# Design review: a minibinder for *Staphylococcus aureus* SAOUHSC_02093

The starting design is a helical, 94-residue minibinder that sits against the UPF0435 protein SAOUHSC_02093 of *Staphylococcus aureus*, mainly through its own fifth helix. However plausible, all structures and binding effects here are computed, not measured.

Target sequence: MAMTNEEKVLAIREKLNIVNQGLLDPEKYKNANEEELTDIYDFVQSRERLSPSEVTAIADALGQLRHE

Starting design: MSYEEMLEELEEVFGGSPNRLRRDVVEAVKNAKTPEDFVSASKRFLKEQALKEGRYEVLGNIENYERAALEAVKNGNYEQLLYYTVPIVVFGWL

The two are predicted to dock like this:
């Protein structure tokens, strides 16, 4: 049983607990590179808490992965 | 976390960033003497940037941010204020 890209992004979004969930839209990642997205997902899930710097790095990685 | 420590953390995270928006938000808020002034300056900066770029779709997100940020300020929870501020900046312009 494998998680889809969208499911991984949903899990990342939940962990980030951002005010505006629409800022991170799972549908934008359905065609993203699975291996790269899984690396981001694994990093996020490995942490009990994310620092502000880690949140920033996650956003940068997701931005690069999205459509580019 | 004190308000002053929150400001220091924000500058540490964004102040040296290659991303201009992140550096600019630090400049907009660094002299805010009170947490309420911080929220006001943050909202004004983000709204001005959104309008300048024609990003009208994010204006509601900025209003939602302000509401949440003011609640954190009311509760004296400046760590939460930081955790609301960072995502609106880093995800709002993806």
């Amino acid at each position: 049983m494998a998680m889809t890209n969208e499911e991984k992004v949903l899990a990342i979004r939940e962990k980030l607990n951002i005010v505006n969930q629409g800022l991170l839209d799972p549908e934008k990642y359905k065609n993203a590179n699975e291996e790269e997205l899984t690396d981001i997902y694994d990093f996020v899930q490995s942490r009990e808490r994310l620092s502000p710097s880690e949140v920033t790095a996650i956003a940068d990685a997701l931005g690069q992965l999205r459509h580019e | 976390m004190s308000y002053e420590e929150m400001l220091e953390e924000l500058e540490e995270v964004f102040g040296g960033s290659p991303n201009r928006l992140r550096r600019d938000v630090v400049e907009a808020v660094k002299n805010a003497k009170t947490p309420e002034d911080f929220v006001s300056a943050s909202k004004r900066f983000l709204k001005e940037q959104a309008l300048k770029e024609g990003r009208y779709e994010v204006l509601g997100n900025i209003e939602n941010y302000e509401r949440a940020a003011l609640e954190a300020v009311k509760n004296g929870n400046y760590e939460q204020l930081l955790y609301y501020t960072v995502p609106i900046v880093v995800f709002g312009w993806l």

Target residues are labelled as such; all others are the binder's. On helix 5, L82 and Y83 meet target P52, V90 rests on target T56 and A59, and F91 nestles among target L16, L23, L24 and A59. Helix 4 hydrogen-bonds to target loop residue N20 through N61 and N64. On helix 2, R22 forms a salt bridge with target D60.

## Helices 4 and 5 and the C-terminus

The first design, P87N/G92A, changes two helix 5 residues: P87 lies against target I18, and G92 grazes target L23. Predicted binding is stronger, and this becomes the baseline for further mutations. N87 keeps the contact with target I18, while A92 settles onto target L23. Replacing proline and glycine probably steadies the helix, though their contributions cannot be separated.

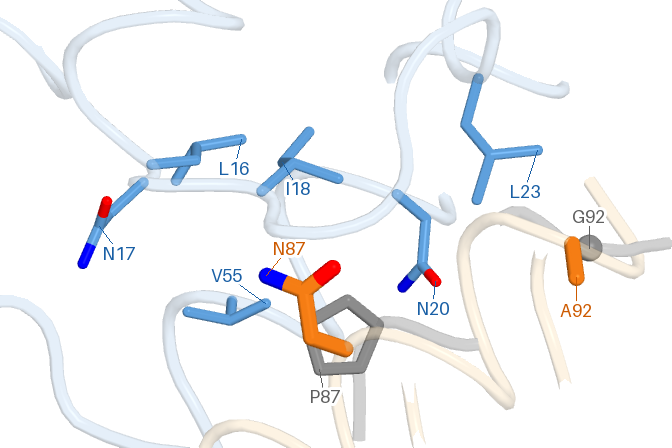
P87N/G92A near target I18 and L23, with old side chains gray, new ones orange and target residues blue. The close-ups each come from a single predicted structure, whose polar contacts are dashed; a bond that most other predictions lack is treated as absent in the text.

In S2T/N61L/N64S/I88L, only N61 starts with firm contacts, at target N20 and L23. The result is a predicted loss, and the baseline stands. L61 keeps those neighbors, S64 stays marginal and L88 has no lasting contact. Leucine may suit the polar target N20 less well than asparagine does.

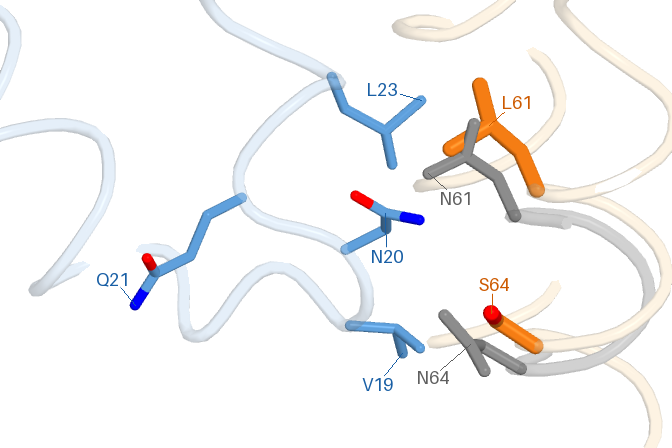
N61L/N64S beside target V19, N20 and L23.

Y83R/L94Q replaces a tyrosine touching target L16 and V55, and a terminal leucine touching target A59, G63 and R66. Predicted binding is about the same, so neither is kept. R83 hydrogen-bonds to the backbone of target L50, and Q94 to target Y29 and the backbone of target A59. Lost packing and repulsion between R83 and target R49 may cancel these bonds.

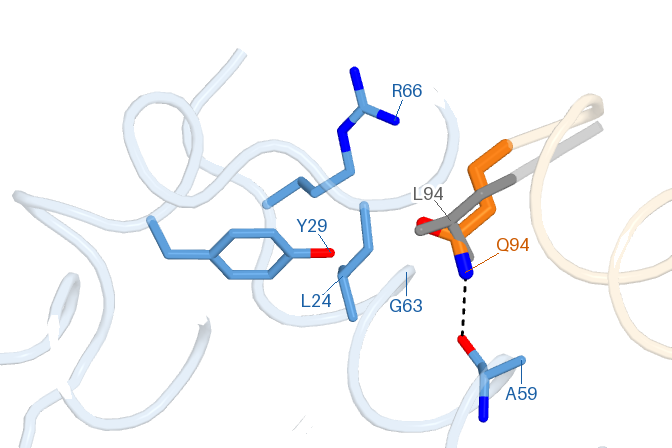
L94Q among target Y29, A59 and R66.

## Helices 1 and 2 and the target's P52–D60 stretch

E8R/V25F alters two residues that lack lasting target contacts. The prediction hardly moves, and the baseline stays. Neither replacement engages the target.

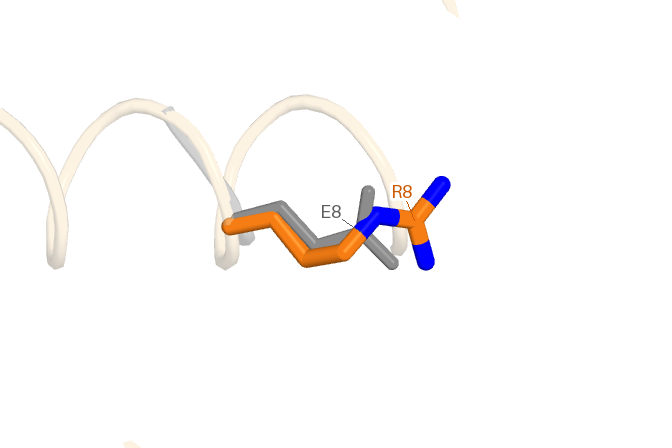
E8R, with no target residue close enough to show.

With E9D/N19S, the old glutamate brushes target P52 and the asparagine lies off the interface. Predicted binding holds level, and the pair is dropped. The shorter D9 loses that marginal contact, apparently at little cost.

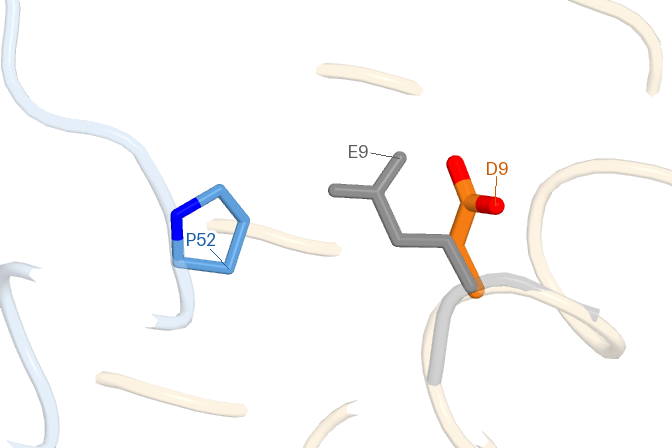
E9D near target P52.

R22L/L82M changes the arginine paired with target D60 and a leucine on target P52. A large predicted loss rules it out. M82 still meets target P52, but L22 only skims target T56. The missing salt bridge is the likeliest cause, although M82 may contribute.

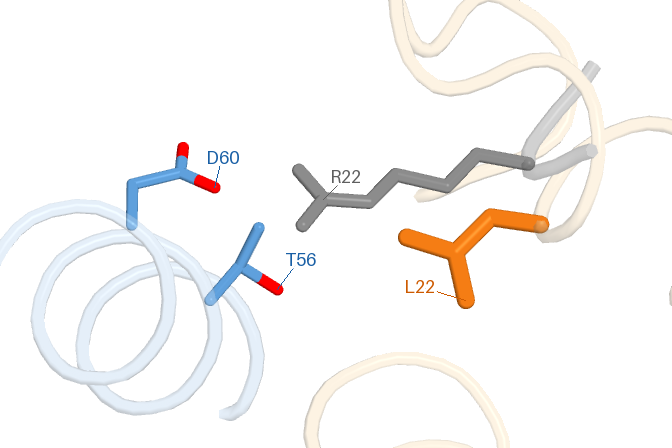
R22L beside target T56 and D60.

R22Y/Q80Y/L82I/Y83M changes the same two residues, plus Q80, near target N17, and Y83, hydrogen-bonded to the backbone of target L16. This design is predicted to bind more weakly and is set aside. Y22 leans on target T56, while I82 and M83 meet target P52. That packing seemingly cannot replace the salt bridge and hydrogen bond.

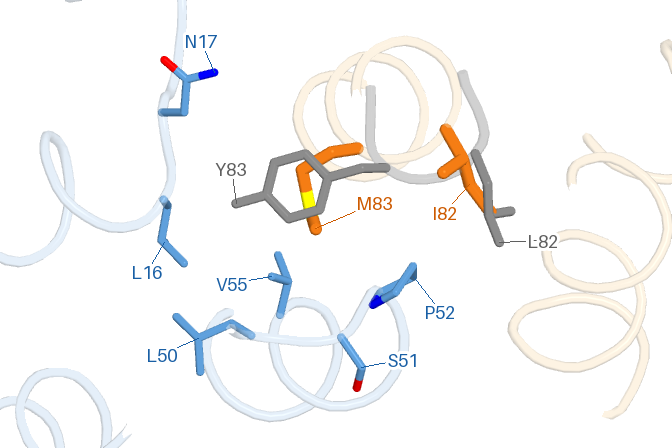
L82I/Y83M near target L16, P52 and V55.

## The target's N17–N20 loop and neighboring hydrophobic patch

F14L/N61D/N64Q/N87Q involves F14, which grazes target T56, and three asparagines along the target loop. Predicted binding weakens, leaving the baseline in place. Yet D61 and Q64 hydrogen-bond to target N20, and Q87 to the backbone of target L16 and V19. The contacts do not explain the loss; stripping water from the charged D61 is one possible cost.

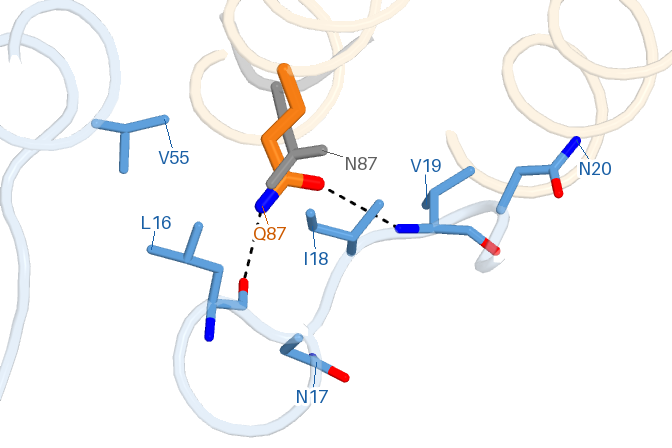
N87Q beside target L16, I18 and V19.

In E9L/Y65S/N87F/F91W, the well-engaged residues are N87, on target I18, and F91, among target L16, I18, L23, V55 and A59. Predicted binding is far weaker, and nothing is retained. F87 adds target L23, and W91 extends to target L24, I58 and L62. Two enlarged side chains a turn apart may crowd the patch, or losing Y65 may unsettle the binder.

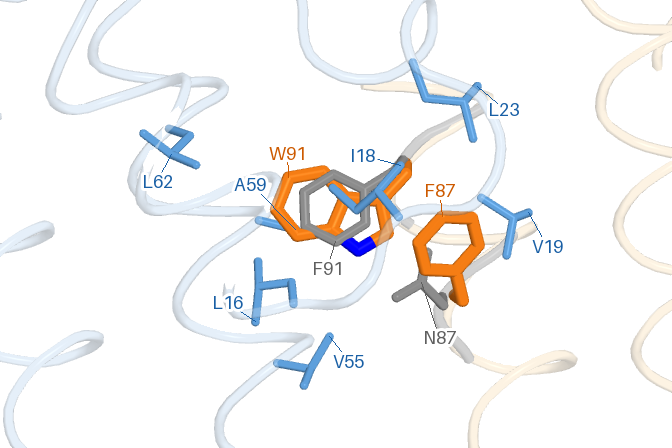
N87F/F91W against target I18, L23, A59 and L62.

N64F/Y83V replaces an asparagine at the fringe of target V19 and N20, and the tyrosine on target L16 and V55. The predicted loss is slight, and the baseline holds. F64 now rests on the loop, but V83 scarcely reaches target L16 and lacks tyrosine's hydroxyl. The added packing may partly offset the lost hydrogen bond.

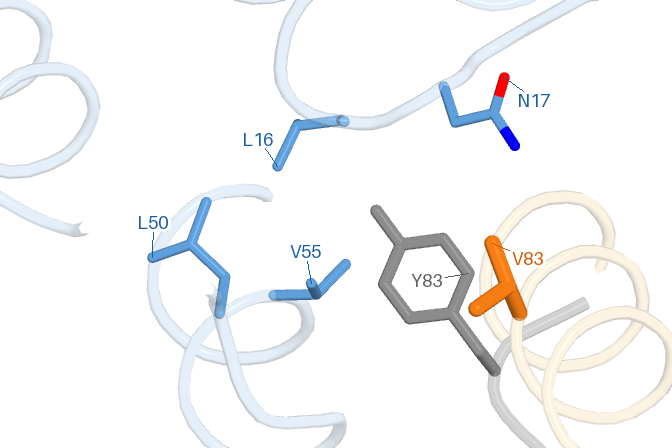
Y83V near target L16 and V55.

## The interface rim and adjoining helices

E9D/F14L/P18S/V58L changes peripheral residues: E9 and F14 skim target P52 and T56 respectively, and the others have no lasting contact. It is predicted to bind more tightly and becomes the baseline. L14 still skims target T56, L58 just reaches target L23, and D9 and S18 stay clear. Such faint contacts do not explain the gain, which may arise within the binder.

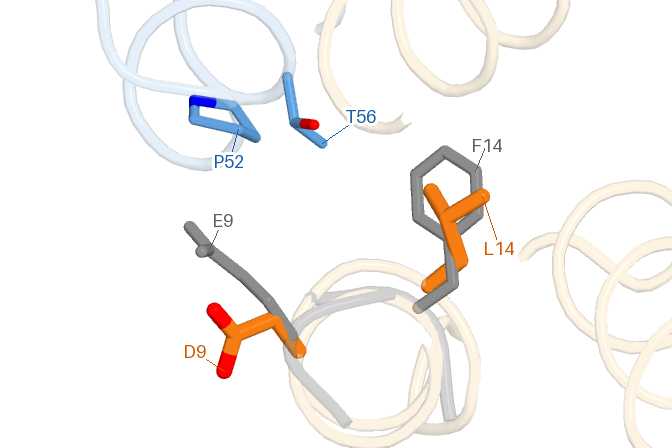
E9D/F14L near target P52 and T56.

N19S/V25F combines two earlier mutations at positions off the interface. Predicted binding is essentially unchanged, so neither is adopted here. The contacts are unchanged too.

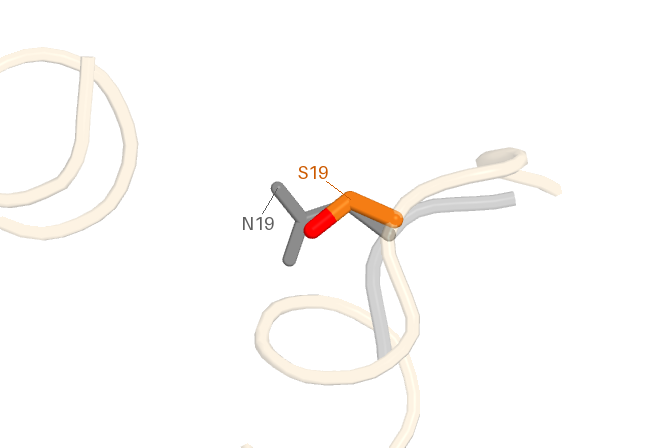
N19S, with no target residue near enough to draw.

In L58F/Y65W/L82V/V86F, L58 and Y65 lightly touch target L23 and V19 respectively, while L82 and V86 sit on target P52. The predicted loss is large, and the design is discarded. F58 presses on target L23 and F86 on target P52 and V55, but V82 loses contact and V90 leaves target T56. Redistributing bulk probably disturbs how helix 5 sits.

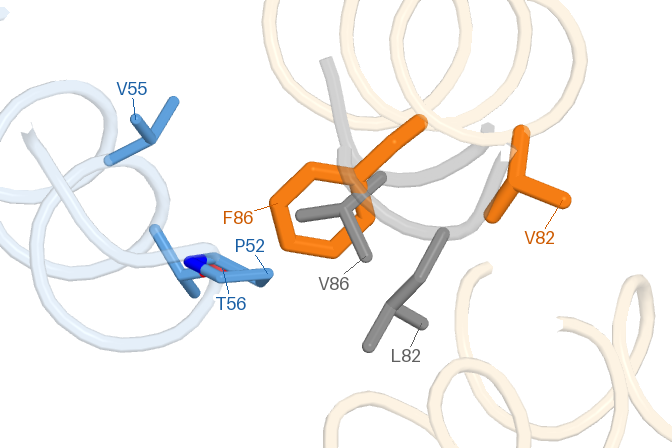
L82V/V86F around target P52, V55 and T56.

V25F/L51K alters helices 2 and 3, at positions without steady target contact. A predicted gain makes it the new baseline. Neither new side chain engages the target, so the effect is presumably indirect. V25F appeared in two neutral designs, which hints at L51K or the combination, but L51K is never tested alone.

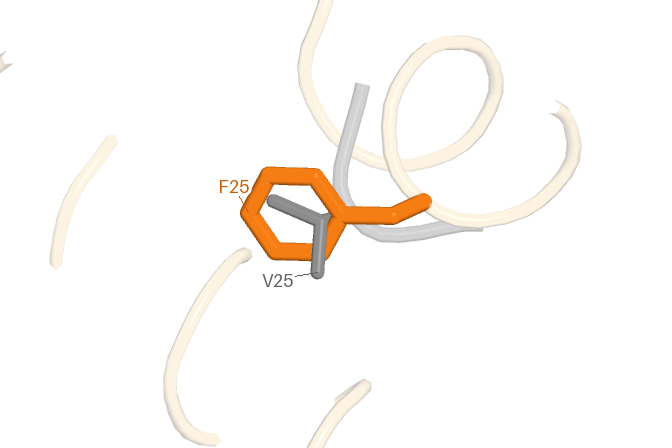
V25F, with no target residue within drawing range.

K51I/N87Q changes that lysine and the asparagine on target I18. Predicted binding stays comparable, and K51 and N87 remain. Q87 keeps its packing and hydrogen-bonds to the backbone of target L16, a bond that either adds little or is offset by I51.

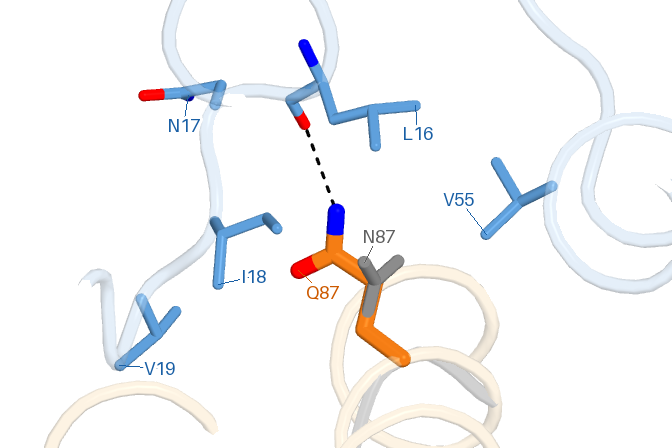
N87Q alongside target L16 and I18.

G54E/L58V replaces a loop glycine clear of the target and the leucine grazing target L23. The design is predicted to bind far more weakly and is not kept. V58 rests on target L23, while N61 leaves target N20 for the backbone of target V19 and Q21. Earlier baselines tolerate V58, so losing glycine's flexibility may be what shifts these helix 4 contacts.

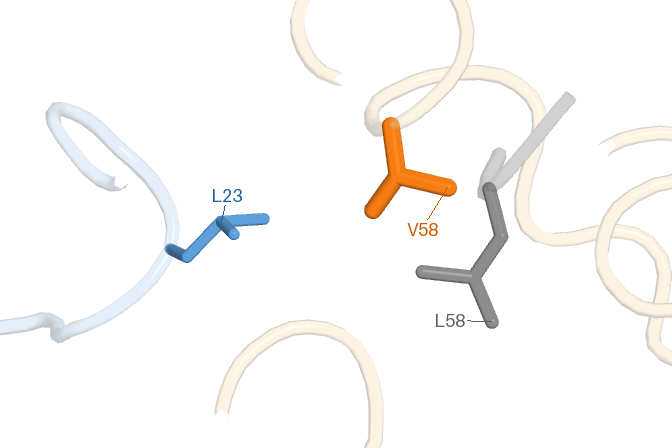
L58V next to target L23.

## The interface as a whole

The best design carries E9D/F14L/P18S/V25F/L51K/V58L/P87N/G92A. Its interface is modelled with confidence, and its predicted binding is far stronger than the starting design's.

Final design: MSYEEMLEDLEEVLGGSSNRLRRDFVEAVKNAKTPEDFVSASKRFLKEQAKKEGRYELLGNIENYERAALEAVKNGNYEQLLYYTVNIVVFAWL

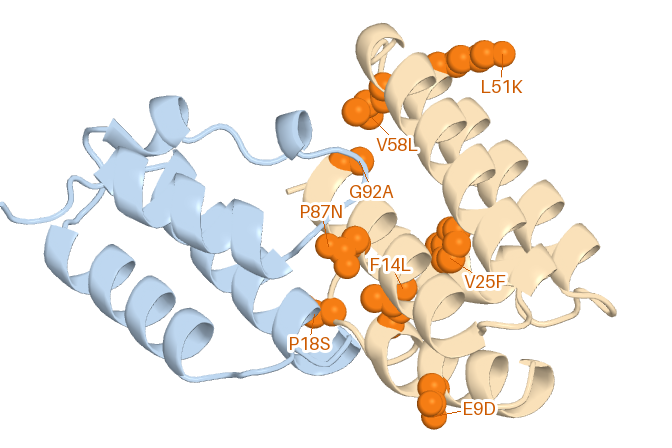
The final complex, with the target pale blue, the binder pale orange and side chains that differ from the start as orange spheres.

The predictions favor a largely hydrophobic helix 5: L82 and V86 on target P52, V90 on target T56 and A59, and F91 among target L16, L23 and A59. Tyrosine at 83 offers both packing and a hydrogen bond, though arginine is tolerated alongside Q94. The N87/A92 pair is preferred to proline and glycine. Around this core, the favored designs keep the positive R22 opposite target D60, the neutral amides N61 and N64 at target N20, and glycine at 54.

The predictions disfavor designs that remove the salt bridge or add aromatic bulk at 86, 87 and 91, although each such mutation comes with others. Extra contacts alone do not ensure a predicted gain, and positions outside the interface also deserve attention.